The target is NPr, an HPr-related protein of the bacterial phosphotransferase system: MDKVCRKLIIRNKLGLHARAATKLAQLTQEFESDITVTQGEQCVNAASVMCLMLLASQQGKTVEVCAEGKDAQAALDAVSALFEDRFEEDE

The starting binder is a nanobody (VHH): EVQLVESGGGLVQPGRSLTLSCAASGFISLINAMGWYRQAPGKQRELVAAINSVRTVYADSVKGRFTISRDNAKNSIYLQMNSLRPEDTALYYCAAYTRTYEDEEYWGQGTQVTVSS

A model of the two together, with the target as the first chain:
């Protein structure tokens, strides 16, 4: 299974707060691939709201999202779209 | 394997306080983060507070009222809940996240908090 990765920017004003982290964790459940988020030396499973929030990522920060599994590219594309849509927040 | 045991729930009046406790046992050296989730009837489980070696985080609805803390000697975390409101009524779960090849999240059985007159 190929691992695919992409650097993504936190675009929403509030950053990776509870609502945004929950949307990301819920999205990962639609895929079979394992999805991780890395910020600096911290690498966490994107399915865990607790761990995502503990990254304390903010608007403007870059994270690396990796997906590994049979639907890895589809998962990464979906996550990329969520980041580009500011986690469905107006700002 | 990690086991989590919550305690401290109960029935309290609005405005009162409670302290929840969660003791971890088993392969606790693998625990990277711990936290509290809650689930009210008919609602999805939501994160309340979490802690690791670096920081604490809180849901917006509880900021300023709830405080999470950790006692490493007892392998326990606590949730101090002040100024309780009826909307805080829920089953509160302790969770622990381990960082290995396969990230695992362990859950306790839950402790009921009911805030009612």
């Amino acid at each position: 299974m190929d691992k695919v990765c992409r650097k993504l920017i936190i675009r929403n004003k509030l950053g990776l707060h509870a609502r945004a982290a929950t949307k990301l964790a819920q999205l990962t459940q639609e895929f079979e691939s394992d999805i991780t988020v890395t910020q600096g030396e911290q690498c966490v499973n994107a399915a865990s709201v607790m761990c995502l929030m503990l990254l304390a990522s903010q608007q403007g920060k870059t994270v690396e999202v990796c997906a590994e599994g049979k639907d890895a590219q589809a998962a990464l594309d979906a996550v990329s779209a969520l980041f580009e849509d500011r986690f469905e927040e107006d700002e | 394997e990690v086991q989590l045991v919550e305690s401290g729930g109960g029935l309290v009046q609005p405005g009162r306080s409670l302290t929840l406790s969660c003791a971890a046992s088993g392969f606790i050296s693998l625990i990277n983060a711990m936290g509290w989730y809650r689930q009210a009837p008919g609602k999805q489980r939501e994160l309340v507070a979490a802690i690791n070696s670096v920081r604490t985080v809180y849901a917006d609805s509880v900021k300023g009222r709830f405080t999470i803390s950790r006692d490493n000697a007892k392998n326990s975390i606590y949730l101090q809940m002040n100024s309780l409101r009826p909307e805080d009524t829920a089953l509160y779960y302790c969770a622990a996240y381990t960082r290995t090849y396969e990230d695992e999240e362990y859950w306790g059985q839950g402790t009921q908090v009911t805030v009612s007159s």

The site centres on a helical, mostly hydrophobic patch of NPr (V49, M50, C51, M53 and L54), bordered by N45 on a strand and S48 and A56 in loops. All structures and outcomes here are computed, not measured. Numbering runs sequentially along each chain and follows no antibody scheme.

In the binder's framework, Y37 rests against target M50 and hydrogen-bonds to its backbone, while L47 covers target V49, M50 and M53. CDR2 residues A50, N52, R55 and V57 surround target L54. In CDR3, Y97 hydrogen-bonds to the backbone of target N45, and E105 to target S48. Each candidate edits the baseline, meaning the best binder so far, and is compared with it.

V57F, in CDR2, ranks worse. Valine lies against target M53 and L54, whereas phenylalanine keeps only M53. Binder R55 gains a hydrogen bond to the backbone of target L55, but the ring may be too bulky here.

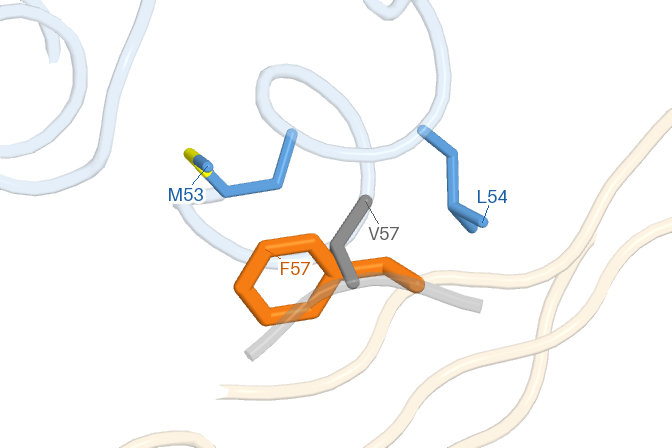
V57F near target M53 and L54, with the old side chain gray, the new one orange and target residues blue. Each close-up shows one of several predicted models, with close polar atoms joined by dashes; the discussion ignores those that don't recur across predictions.

A33D in CDR1 with R99Q in CDR3 is a large predicted loss. Originally, binder A33 grazes target M50 and L54, and binder R99 grazes target C43; the edited nanobody cannot be placed reliably. A charge beside the hydrophobic patch is a plausible cause, though neither edit is tested alone.

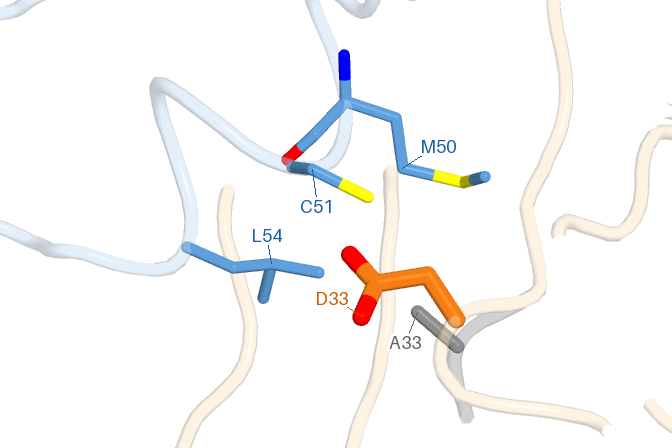
A33D laid onto the earlier pose, with target M50, C51 and L54.

D103E, in CDR3, leaves the ranking about the same, so the baseline stays. Aspartate brushes target N45, and the longer glutamate also reaches target C43 and V44, but all these contacts are faint.

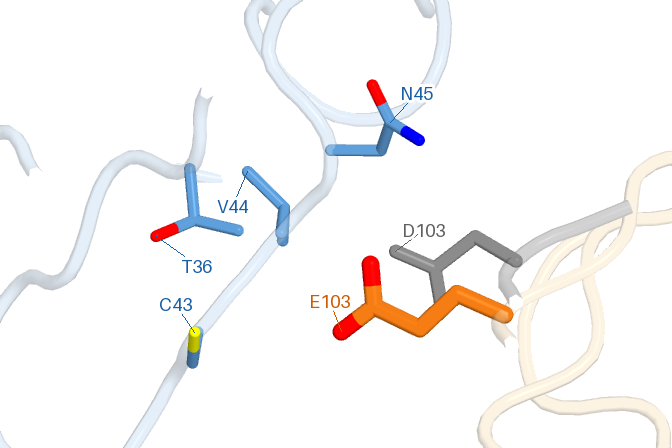
D103E with target T36, C43, V44 and N45.

With V57G, the nanobody is more likely to bind, by the model, and the edit is kept. Glycine gives up most of the packing against target M53 and L54. Meanwhile, binder D60 gains a hydrogen bond to target H17, and binder Y97 loses its bond to target N45. Taken with V57F, this suggests that less bulk here lets the nanobody settle more favorably.

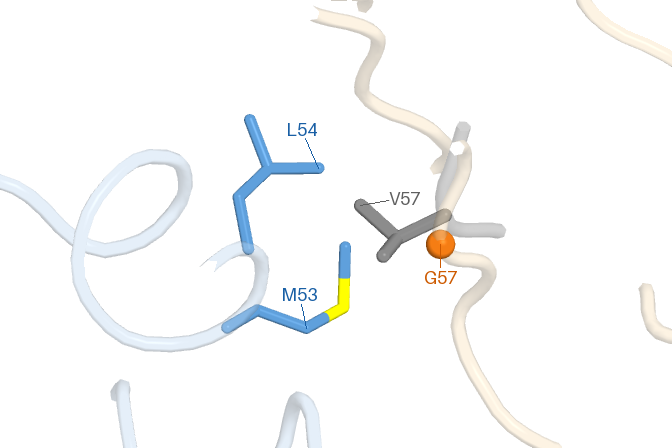
V57G beside target M53 and L54.

Combining A33I with R55F ranks far worse and yields no dependable complex. Binder R55 normally lies against target L54 and A56 and hydrogen-bonds to the L54 backbone. Phenylalanine's side chain cannot donate that bond, and isoleucine may crowd target M50, C51 and L54, which alanine only skims. Either edit could be responsible.

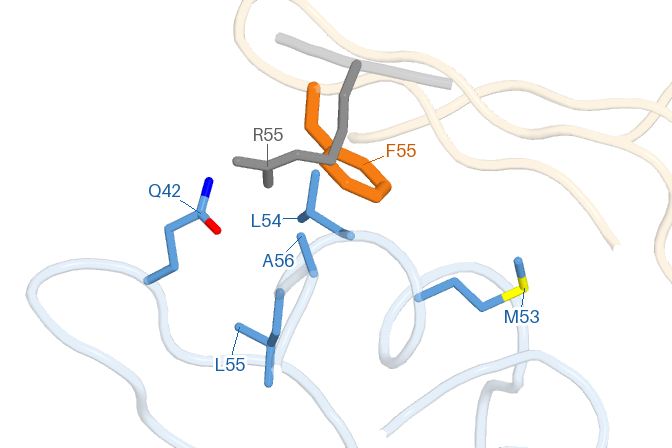
R55F with target Q42, M53, L54, L55 and A56.

V54R, in CDR2, is predicted to be neutral and is set aside. Valine has no consistent partner, while arginine reaches target Q42. Binder R99, however, loses a hydrogen bond to the backbone of target C43, which may cancel the benefit.

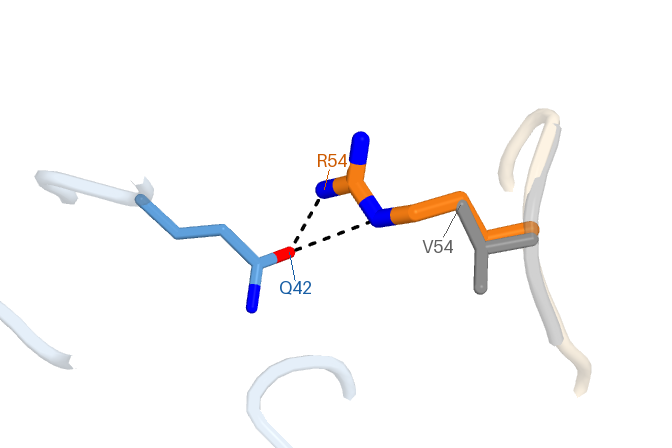
V54R beside target Q42.

A96V, in CDR3, ranks level with the baseline and is not adopted. Both side chains merely graze target M50, so the added methyl groups bring no real packing.

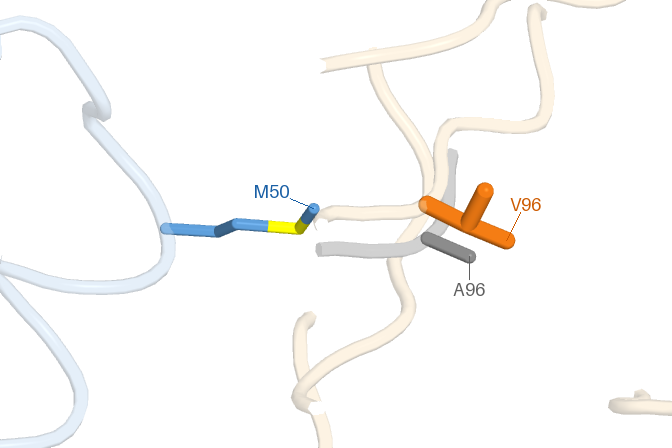
A96V near target M50.

G35A in CDR1 plus R55K makes binding far less likely, by the model, and no reliable arrangement emerges. Binder G35 sits just within reach of target M50, where a methyl group might intrude. Lysine keeps arginine's charge but may not reproduce its bond to the target L54 backbone. The two effects cannot be separated.

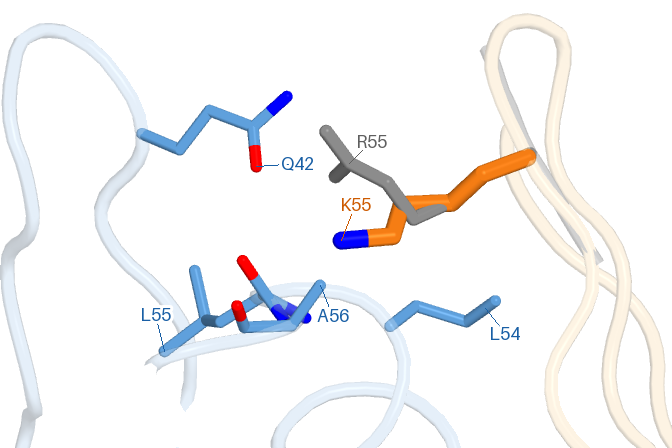
R55K laid onto the earlier pose, with target Q42, L54, L55 and A56.

E102R, in CDR3, is a predicted gain and joins the baseline. Neither residue holds a steady contact with NPr, so the contacts do not explain it. NPr is acidic overall, which makes long-range attraction one possibility.

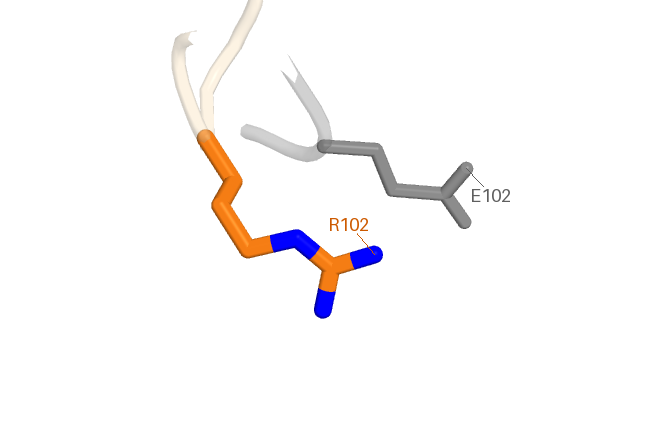
E102R, with no target residue close enough to draw.

V54R together with T100G in CDR3 ranks better, and both edits are carried forward. Unlike valine, the arginine packs against target Q42, and this time it also hydrogen-bonds to it. Binder position 100 has no stable contact before or after. Since V54R alone is neutral on an earlier baseline, any benefit from it may depend on T100G or E102R.

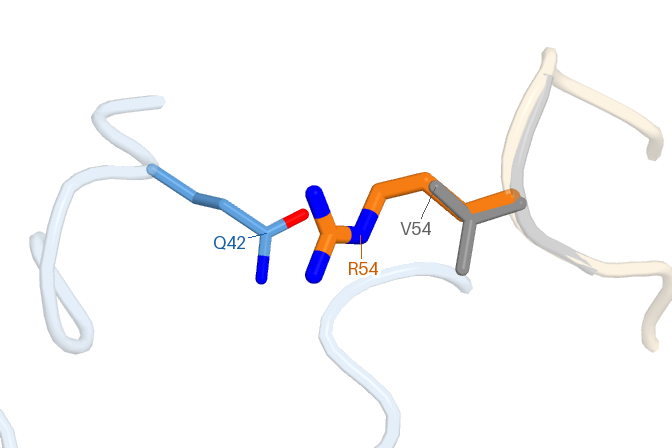
V54R with target Q42.

E105M is a predicted loss. It trades the hydrogen bond to target S48 for packing against target M50. Binder Y37 also loses its contact with target V49 and its bond to the M50 backbone. A new bond from binder R55 to the target L55 backbone apparently does not compensate.

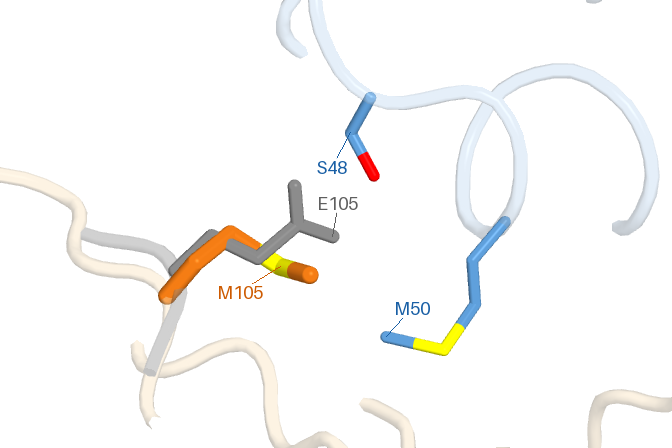
E105M with target S48 and M50.

N52L, in CDR2, ranks far worse. Asparagine rests against target L54, but with leucine the model finds no convincing complex. A hydrophobic neighbor might seem to invite leucine, yet asparagine's shape or polarity may be needed to organize this loop.

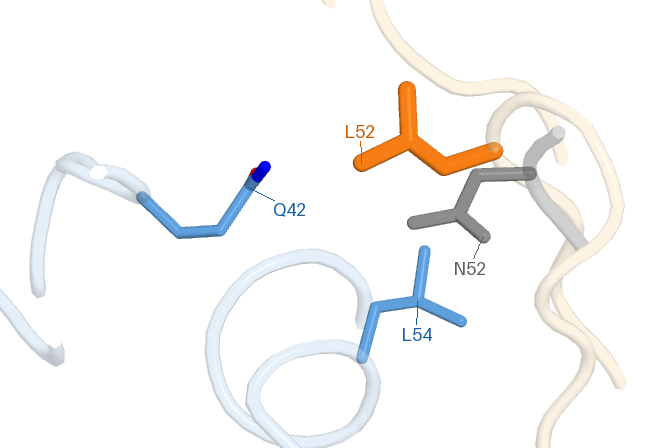
N52L near target Q42 and L54.

The candidate with E104R and E105D is less likely to bind, by the model. Binder position 104 has no steady partner either way. The shorter acid at 105 loses the hydrogen bond to target S48 and only brushes S48 and M50, while binder Y37 slips off target V49. Reduced reach could matter, but so could the neighboring charge reversal.

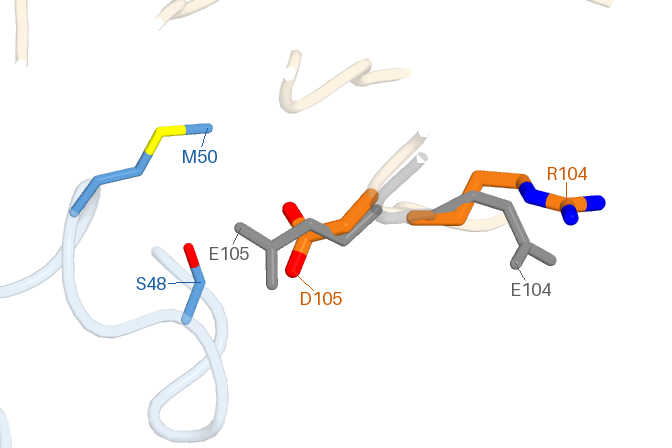
E104R and E105D with target S48 and M50.

D103P brings a large predicted loss. Proline packs against target N45 more fully than aspartate, binder A33 and Y97 gain contact with target M50, and binder R55 bonds to the target L55 backbone. In exchange, binder Y97 stops packing against target N45, binder Y37 leaves target V49, and binder Q44 loses a hydrogen bond to target Q26. Proline's rigid backbone may reshape CDR3 and shift the whole interface.

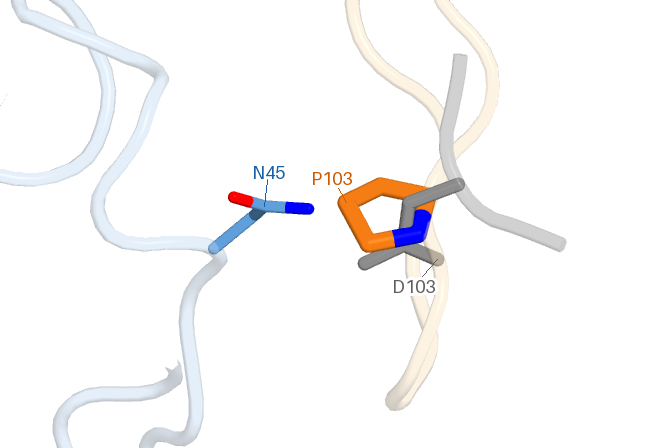
D103P beside target N45.

M34I, in CDR1, makes no real difference to the ranking and is left out. Both residues only skim target M50. Binder A33 gains packing there, while binder Y37 loses its packing against target V49 and M50, and binder E105 its bond to target S48. Losing those contacts therefore does not always lower the ranking.

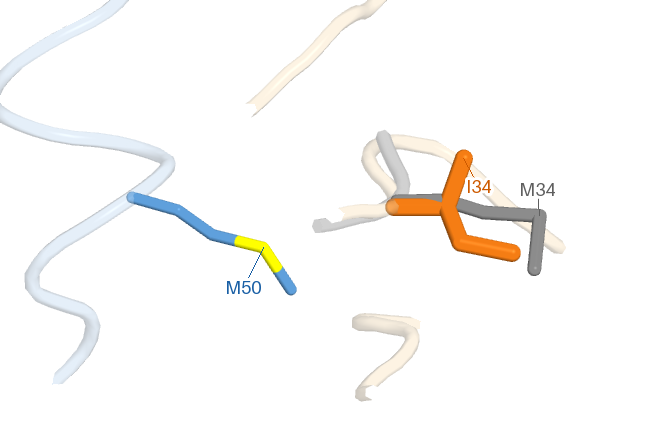
M34I near target M50.

With N52V, binding is far less likely, by the model. Asparagine's contact with target L54 again gives way to a complex that cannot be placed with confidence. Two differently shaped hydrophobic replacements fare alike, which suggests that the polar amide matters.

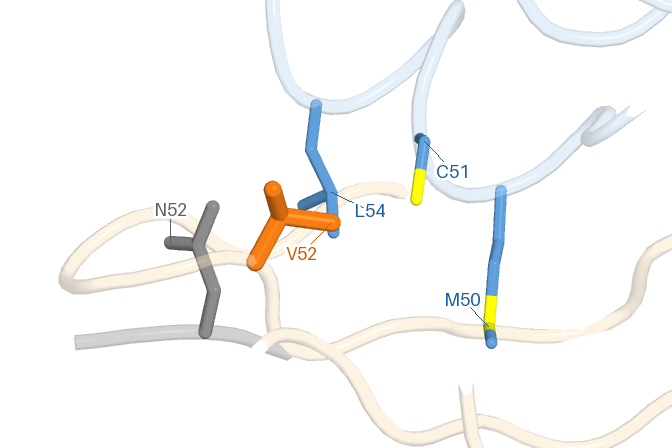
N52V laid onto the earlier pose, with target M50, C51 and L54.

T98V with E105D, both in CDR3, is a predicted gain and becomes the baseline. Binder position 98 makes no consistent contact in either form, but here aspartate keeps the hydrogen bond to target S48 and also packs against it. Binder A95 now meets target M50, binder R102 forms a salt bridge with target D34, and the backbone of binder D103 bonds to target N45. Given the loss alongside E104R, aspartate's fit seems to depend on the rest of the loop, and neither edit can take sole credit.

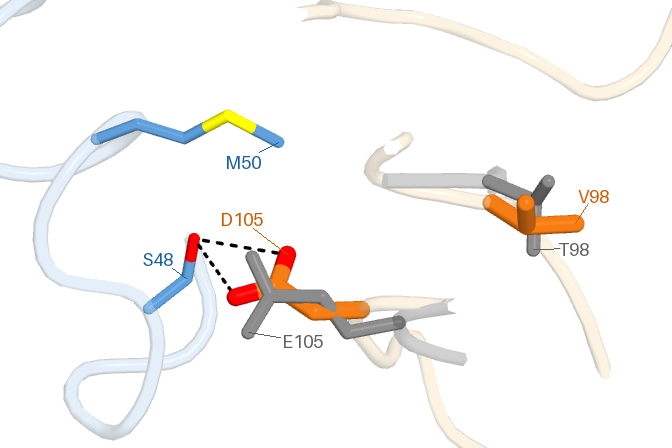
T98V and E105D with target S48 and M50.

A50V, in CDR2, ranks far worse. Valine touches target M50 and L54 just as alanine does, but binder Y37 loses target V49 and its bond to the M50 backbone, and binder L47 loses target M50. The extra bulk probably props the framework away from the helix.

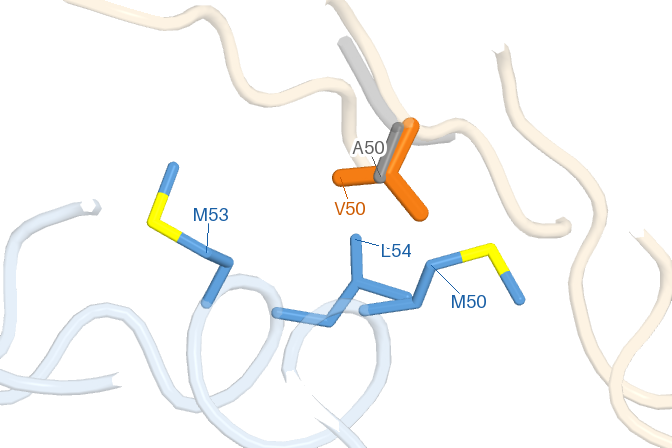
A50V with target M50, M53 and L54.

The best design overall carries V54R, V57G, T98V, T100G, E102R and E105D. It ranks far better than the start, and its interface is predicted with confidence.

Its sequence is: EVQLVESGGGLVQPGRSLTLSCAASGFISLINAMGWYRQAPGKQRELVAAINSRRTGYADSVKGRFTISRDNAKNSIYLQMNSLRPEDTALYYCAAYVRGYRDEDYWGQGTQVTVSS

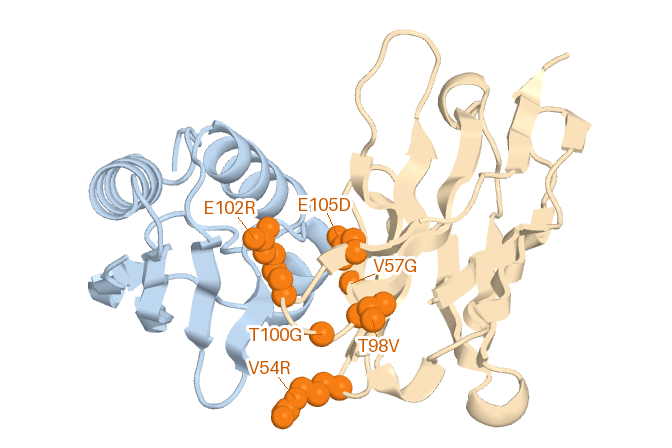
The final complex, with the target pale blue, the binder pale orange and side chains that differ from the start as orange spheres.

Against NPr, the predictions favor a close, uncrowded fit over target V49, M50, M53 and L54. On the binder, that means aromatic Y37 and hydrophobic L47, a small alanine at 50, asparagine at 52 and glycine at 57. Binder R55 supplies a hydrogen bond to the target L54 backbone and looks worth keeping, although it is only replaced in paired edits.

Around that core, the predictions favor polar partners. Binder Y97 and the D103 backbone hydrogen-bond to target N45, binder Q44 to target Q26, and a well-placed acid at binder 105 to target S48. Long arginines at binder 54 and 102 reach target Q42 and D34, respectively.

The predictions argue against extra bulk at binder 50 or 57, hydrophobic replacements at 52 or 105, and proline at 103. Enlarging binder A33 or G35 is also suspect, on weaker evidence. Judge each edit across the whole interface, because a new local contact can come at the cost of others.